# A minibinder against an SDR family oxidoreductase

The target was an oxidoreductase of the short-chain dehydrogenase/reductase (SDR) family from Pseudomonadota, possibly a single domain of the full protein. Its binding site consisted of a β-strand and the largely nonpolar faces of the helices flanking it.

Target sequence: MAQTQTTDPEVALIVGAGPGISASCARLFSAEGMKVAVAARTPDKPTIRQLEQSLGVTSYACDAANPADVDALFDAVAADLGSPRLVVHNIDGRMADIFRKGVTEADPELVRQVLMNSAYSAFLVSRQAAARMLGKL

Starting minibinder, 64 residues: SLPAEILAYARALSDSDDDVATKERRSGDTTLRLEKRRSEDGRVDTITVYLNGVPIAIFVFLAR

Predicted structure:
Amino acid sequence: MAQTQTTDPEVALIVGAGPGISASCARLFSAEGMKVAVAARTPDKPTIRQLEQSLGVTSYACDAANPADVDALFDAVAADLGSPRLVVHNIDGRMADIFRKGVTEADPELVRQVLMNSAYSAFLVSRQAAARMLGKL
Amino acid sequence: SLPAEILAYARALSDSDDDVATKERRSGDTTLRLEKRRSEDGRVDTITVYLNGVPIAIFVFLAR
């Protein structure tokens, strides 16, 4: 009879929140009536504060390359808003930059950071999202 | 806009019944590619977004 969307809005979580794709997704999901959570390492930055002010999103601090932080993020969102039906992970924008540099010119620490904040964080976030949606956590 | 286009493609891929599907669109020197993989039990879709071959985002949907 009653639909989930009309009595219990669906939840969206955006991990790696910032300008660009993240901000656009937050606006689109909010316009559809979803509860929106955004997570970033430093959520006190201006782009996230603007999303909070204009759209009423809930922000969370999370190092997406840290497994315990990702687990805690999903627990907090579930408790505060409900379990996400949709999770978006935005990958470190510097990913393209490390592919353009020659191997002798790339900074090894920057490469490590970008890989952690792209491939590893994508695994951690996707794992938690899928496992919880499947009822395995 | 590109973000709105990405979201629309991701939702369309998630709405289909296919276990694996790809959407690719070229415009000038930009290639946008989305790849969907549905979980074995059919309940979760993971969609990876590539811009000019570089992964830039992942969407995880509870499938319909």

At the outset, the binder's fourth strand paired with the target's backbone from Arg85 to Ile91. Its first helix lay along target residues Ile21 to Glu32, while its third and fourth strands met the target helix bearing Ser126 to Leu134.

All structures and outcomes described here were computed, and none was confirmed by experiment. Each step introduced mutations into the best binder so far, called the parent, and was judged against it.

## The pairing strand and its surroundings

In step 1, Val60→Ile + Leu62→Lys increased predicted affinity. Both positions lay on the fourth strand and kept their backbone hydrogen bonds, to target Val87 and Arg85 respectively. Ile60 remained against target Ser126, Ala129 and Met133, and exchanged a contact with Ala130 for one with Val87. Lys62 touched target Arg85 and Met133, as leucine had. The extra carbon of isoleucine may have filled the space between strand and helix more fully, although the two mutations were not separated. The double mutant became the parent.

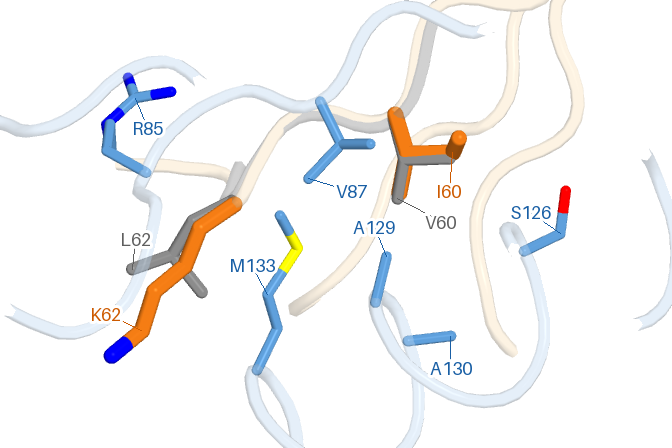
Val60→Ile + Leu62→Lys beside target Arg85, Val87, Ser126 and Met133, with old side chains in gray, new ones in orange and target residues in blue. Only one of the repeated predictions is pictured each time, with dashes for its possible hydrogen bonds; the text follows the consensus of the predictions, so the two can differ.

Step 2, Glu5→Arg + Pro55→Ile, ranked about level with the parent and was not kept. Position 5, on the first helix, made no lasting contact with either charge. On the fourth strand, Pro55 had only grazed target Ile91 and Met95. Isoleucine settled against Ile91, but binder Ile58 lost its contact with that residue, so one nonpolar contact may simply have replaced another.

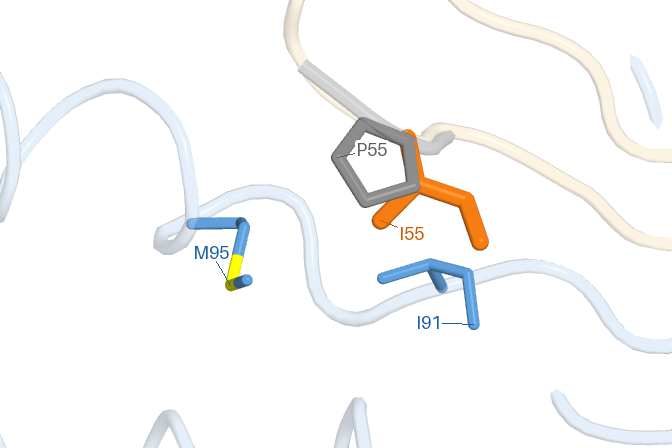
Pro55→Ile beside target Ile91 and Met95.

Lys62→Glu, in step 3, left predicted affinity essentially unchanged. Glutamate made the same backbone hydrogen bonds to target Arg85 and lay against the same residues, Arg85 and Met133. No salt bridge appeared despite the opposite charges, which suggested that charge mattered little here. The parent retained lysine.

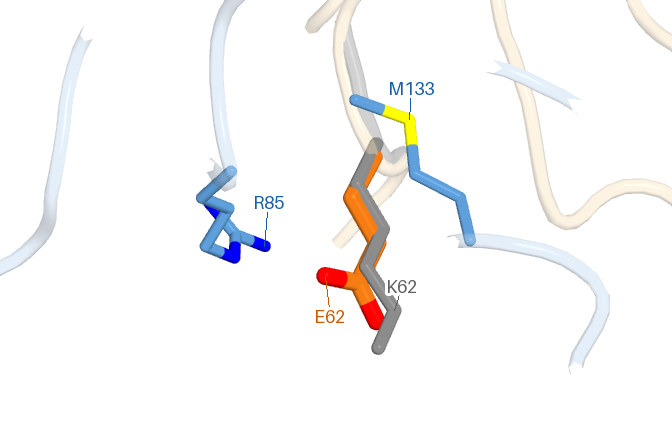
Lys62→Glu with target Arg85 and Met133.

Step 4, Ala4→Met + Leu7→Met, was predicted neither to stabilize nor to destabilize the complex. On the first helix, Met4 gave up alanine's marginal contact with target Leu28, and Met7 covered target Leu28 and Phe29 just as leucine had. Binder Lys62 also lost its backbone pairing with target Arg85. The longer side chains had reached no new partners, and the parent stood.

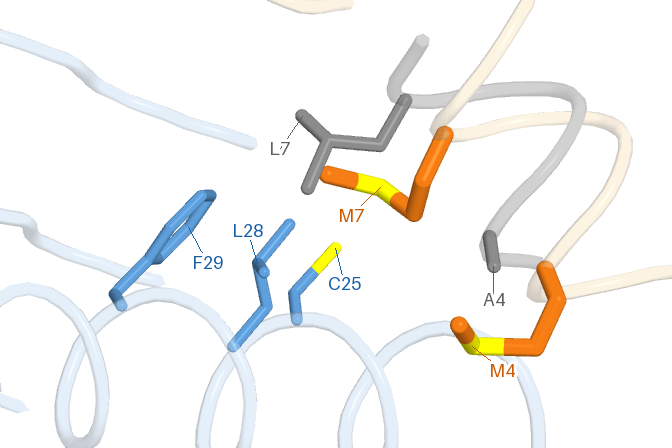
Ala4→Met + Leu7→Met near target Cys25, Leu28 and Phe29.

With Val54→Glu + Phe59→Pro, step 5 ranked far worse and was discarded. In the parent's fourth strand, Val54 had rested on target Met95 and Ala96, and Phe59 on target Cys25 and Val88. The variant could not be placed reliably on the target, so its contacts were unknown. Proline lacks an amide hydrogen and may have distorted the pairing strand, while glutamate brought a charge to a nonpolar contact. Either could have been responsible.

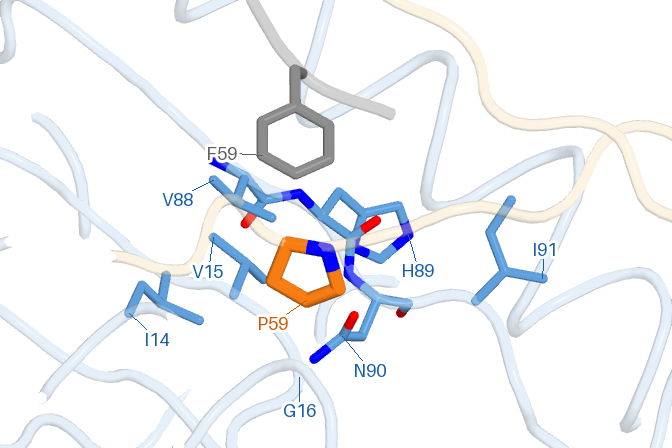
Phe59→Pro, with the variant superimposed on the parent's pose, near target Val88, His89, Asn90 and Ile91.

Step 6, Arg43→Glu + Ile56→Val, made no appreciable difference to the ranking. In the loop before the third strand, Glu43 still touched target Leu134 but lacked arginine's hydrogen bond to its backbone. Val56 preserved the backbone pairing with target Ile91, as might be expected of another β-branched residue, though binder Val54 lost contact with target Ala96. Neither mutation was retained.

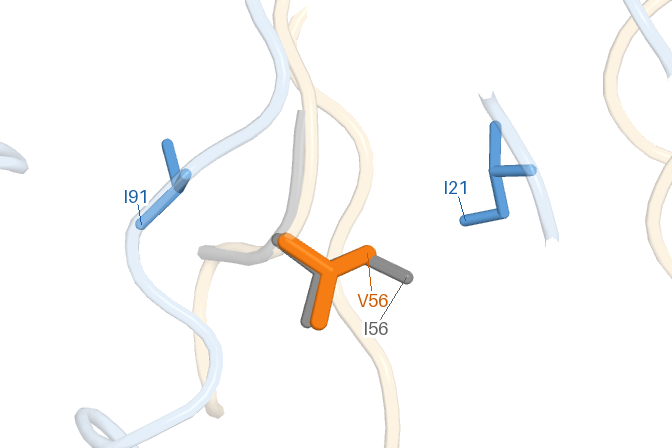
Ile56→Val near target Ile21 and Ile91.

Ala57→Arg + Ile60→Arg, in step 7, gave a much poorer predicted binder. On the fourth strand, Ala57 had only brushed the target, whereas Arg57 reached target Ile21 and hydrogen-bonded to Asn90. Arg60 kept the backbone pairing and hydrogen-bonded to target Ser126, but gave up isoleucine's packing against Val87, Ala129 and Met133. Binder Val44 also parted from target Ala130. The new hydrogen bonds probably could not repay the lost packing and the cost of placing charges in nonpolar surroundings. The pair was dropped, with each mutation's share unresolved.

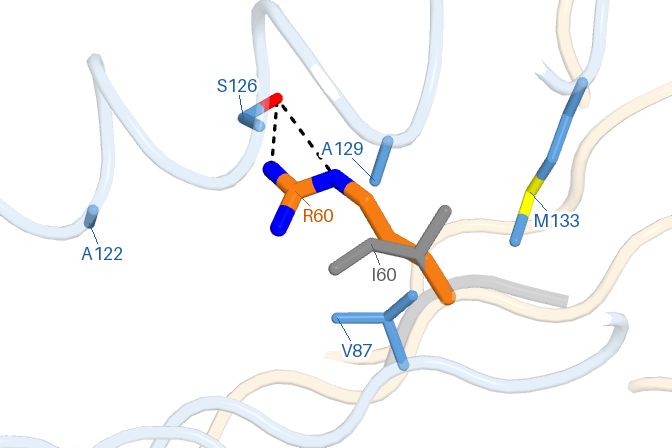
Ile60→Arg among target Val87, Ala122, Ser126, Ala129 and Met133.

## The flanking helices

In step 8, Leu7→Asp + Arg64→Asp decreased predicted affinity. Asp7 stayed beside target Leu28 but no longer reached Phe29. At the binder's C-terminus, Asp64 turned a glancing contact with target Arg85 into a salt bridge. Elsewhere, binder Lys62 lost its backbone pairing with Arg85, and binder Pro55 gained contact with target Ile91. A short, charged side chain on the nonpolar helix face plausibly cost more than the terminal salt bridge returned. The parent was kept.

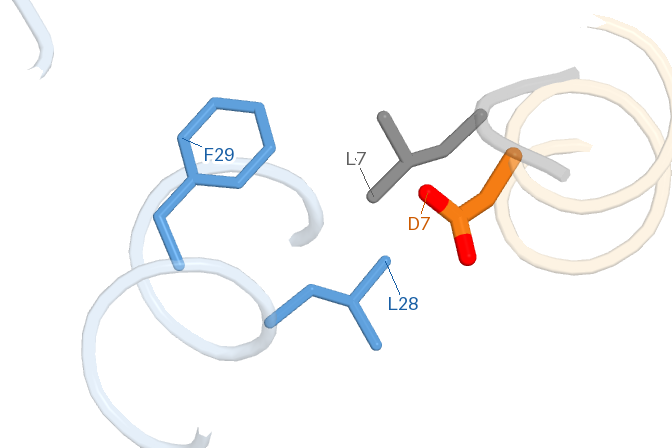
Leu7→Asp facing target Leu28 and Phe29.

Step 9, Arg43→Trp + Pro55→Phe, was predicted to bind about as tightly as the parent and was set aside. Trp43 lost the hydrogen bond to target Leu134 and scarcely met that residue. Phe55 extended to target Ile91 and Ala122, but binder Ile58 lost Ile91, as in step 2, and binder Val54 lost target Ala96. On the binder's helix, Pro3 gained target Cys25, and Leu7 traded target Phe29 for Glu32. The added bulk seemed mainly to redistribute contacts.

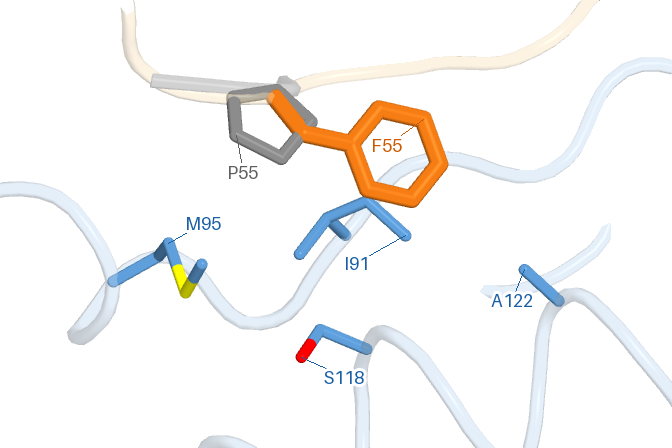
Pro55→Phe among target Ile91, Met95, Ser118 and Ala122.

Leu7→Trp, in step 10, was predicted to stabilize the complex. Leucine had covered target Leu28 and Phe29. Tryptophan kept both, reached onward to Glu32, Met34 and Leu86, and hydrogen-bonded to Glu32. Because the mutation came alone, the gain could be assigned to it. The indole, a broad nonpolar ring system with an NH donor, apparently suited a hydrophobic patch edged by a carboxylate in a way that leucine, methionine and aspartate had not. This variant became the parent.

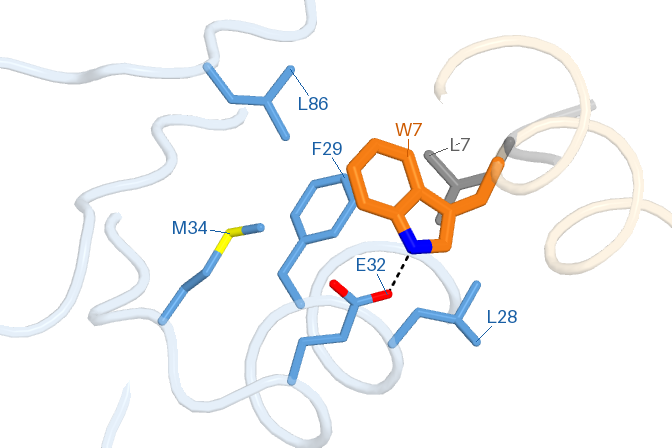
Leu7→Trp with target Leu28, Phe29, Glu32, Met34 and Leu86.

The variant of step 11, Val44→Leu + Ile60→Val, was predicted to bind more weakly and was rejected. On the third strand, Leu44 met the same target residues as valine: Ala130, Met133 and Leu134. Val60 kept its backbone pairing but lost packing against target Val87 and Ser126. Together with step 1, this suggested a preference for isoleucine at position 60, although a poorer fit of Leu44 could not be excluded.

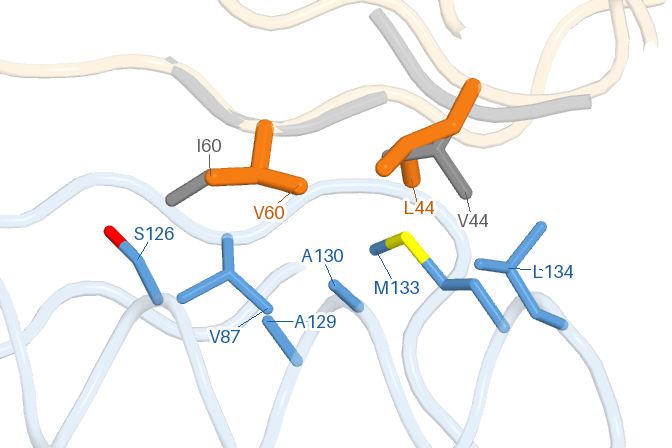
Val44→Leu + Ile60→Val near target Val87, Ser126, Ala130, Met133 and Leu134.

## The rim of the site and the end of the strand

Step 12 introduced Arg43→Glu alone, and predicted affinity held steady. The hydrogen bond to the backbone of target Leu134 disappeared again, leaving only faint contact with Met133 and Leu134. Binder Lys62 gained a hydrogen bond to the backbone of target Met133, which may have compensated. Arg43 stayed in the parent.

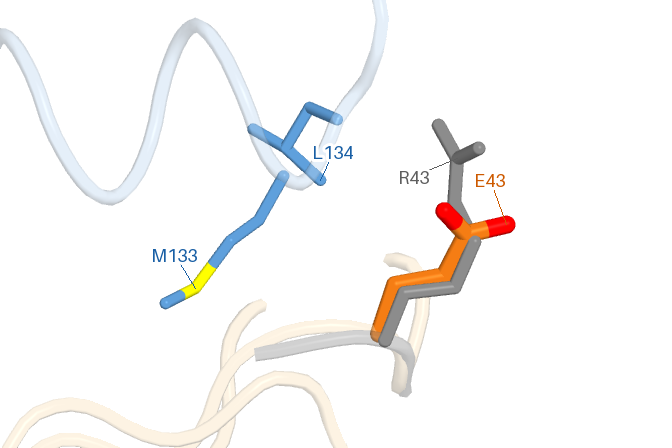
Arg43→Glu beside target Met133 and Leu134.

Pro3→Ala, in step 13, ranked alongside the parent and was not adopted. Near the start of the first helix, proline had touched target Ile21 and Ser24, whereas alanine reached only Ser24. The contact with Ile21 therefore appeared dispensable.

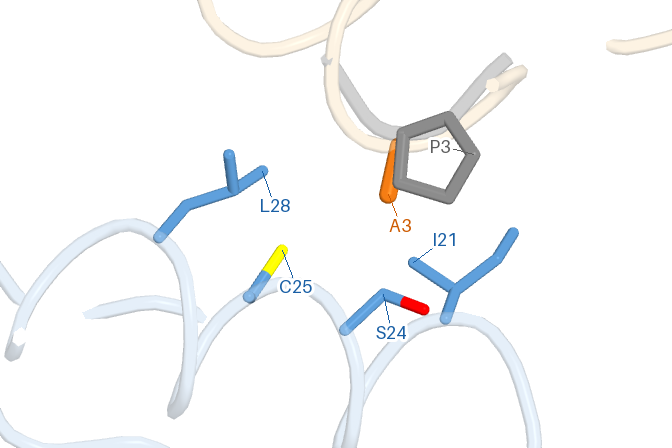
Pro3→Ala near target Ile21, Ser24, Cys25 and Leu28.

In step 14, Arg43→Pro + Lys62→Pro produced a comparable predicted binder, and the parent remained. Pro43 lost the hydrogen bond and most of the contact with target Leu134. Pro62 still lay against target Arg85 and Met133 but made no backbone hydrogen bonds to Arg85, and binder Phe61 lost contact with target Leu86. This end of the strand pairing could apparently loosen at little cost.

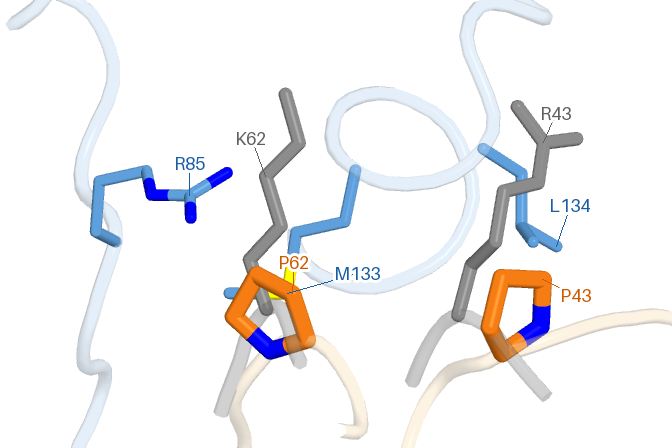
Arg43→Pro + Lys62→Pro with target Arg85, Met133 and Leu134.

Ala63→Arg, in step 15, had no clear effect on predicted affinity. In the binder's C-terminal tail, both side chains merely skimmed target Arg85, probably too loosely for the added like charge to matter. Alanine was retained.

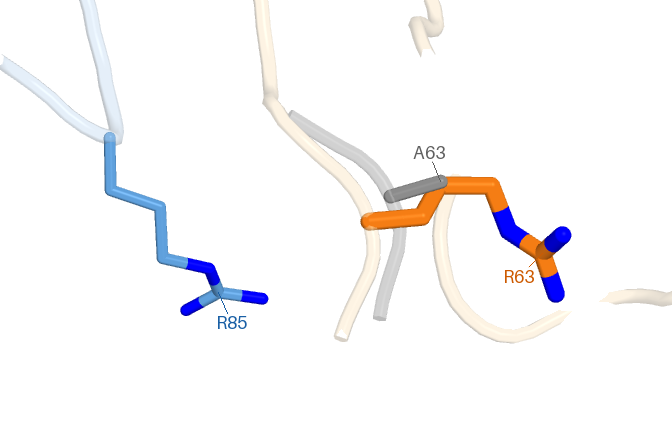
Ala63→Arg beside target Arg85.

Step 16, Ser39→Ala + Phe59→Lys, was predicted to destabilize the complex greatly. Position 39, in a binder loop, lost only a slight contact with target Leu134. In this parent Phe59 had lain against target Leu86 and Val88, and lysine kept only Val88. Binder Lys62 also stopped packing against target Arg85. Replacing an aromatic ring with a charge in the middle of the pairing strand was the likelier cause, consistent with step 5, although neither step changed Phe59 alone. The variant was discarded.

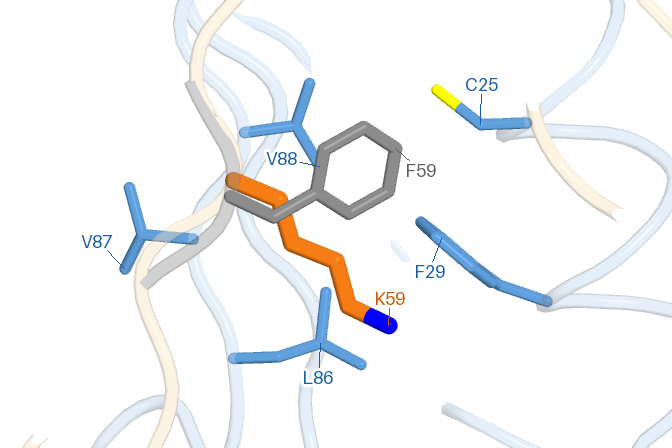
Phe59→Lys among target Cys25, Phe29, Leu86, Val87 and Val88.

With Pro3→Ala + Phe61→Met, step 17 ranked better, and both mutations were kept. Ala3 again held target Ser24 and released Ile21, while Met61, on the fourth strand, took over phenylalanine's contact with target Leu86. Binder Ile60 gained target Ala130, and binder Trp7 lost target Leu28. Since Pro3→Ala alone had been neutral in the same parent, the gain pointed to Met61, by itself or in combination with Ala3. A flexible methionine may have shared Leu86 more easily with Trp7, but the contacts did not settle the reason.

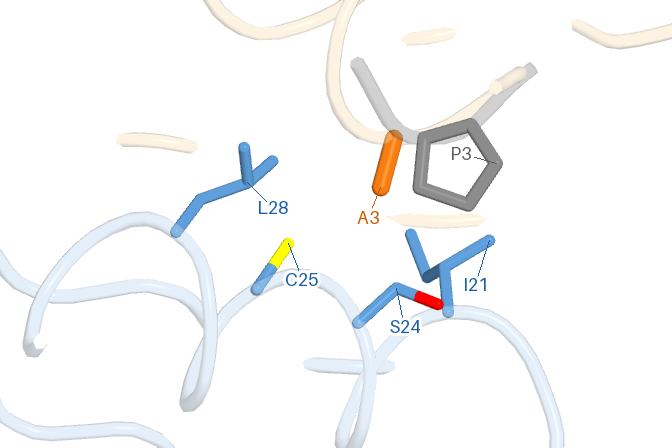
Pro3→Ala alongside target Ile21, Ser24, Cys25 and Leu28.

## The interface as a whole

The best design, from step 17, carried Pro3→Ala + Leu7→Trp + Val60→Ile + Phe61→Met + Leu62→Lys. It ranked far better than the starting binder, and its interface was predicted with confidence.

Final sequence: SLAAEIWAYARALSDSDDDVATKERRSGDTTLRLEKRRSEDGRVDTITVYLNGVPIAIFIMKAR

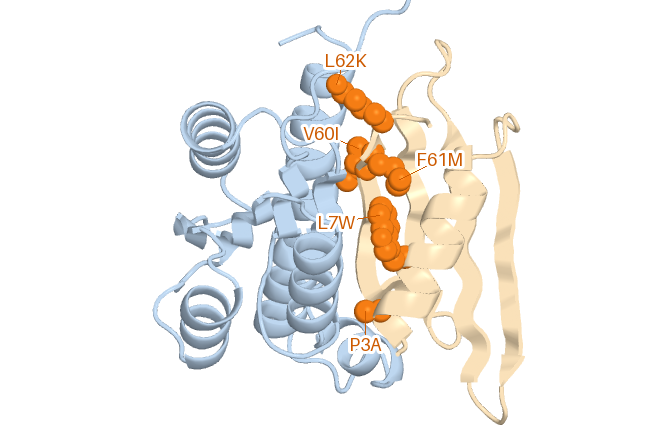
The final complex, with the target in pale blue, the binder in pale orange and the side chains that differ from the start as orange spheres.

The predictions favored a binder that paired with the target's strand through the backbone of positions 56, 58 and 60 and covered the surfaces on either side with nonpolar side chains. On one side, the best arrangement placed Ile60 and Val44 against the target helix bearing Met133. On the other, it placed Phe59 on target Val88 and Met61 on target Leu86. The clearest single preference was for tryptophan at position 7, which spanned target Phe29, Met34 and Leu86 and hydrogen-bonded to Glu32. Binder Arg11 formed a salt bridge with that same glutamate, though it was never varied.

Binder positions 3, 43, 62 and 63, at the rim, tolerated the substitutions tried, and extra bulk at position 55 brought no evident gain. The predictions disfavored variants that put a charge at position 7, 59 or 60, or a proline in the middle of the pairing strand, although each of these came with a second mutation. Where nonpolar packing at those positions was lost, new hydrogen bonds or a peripheral salt bridge did not restore predicted affinity.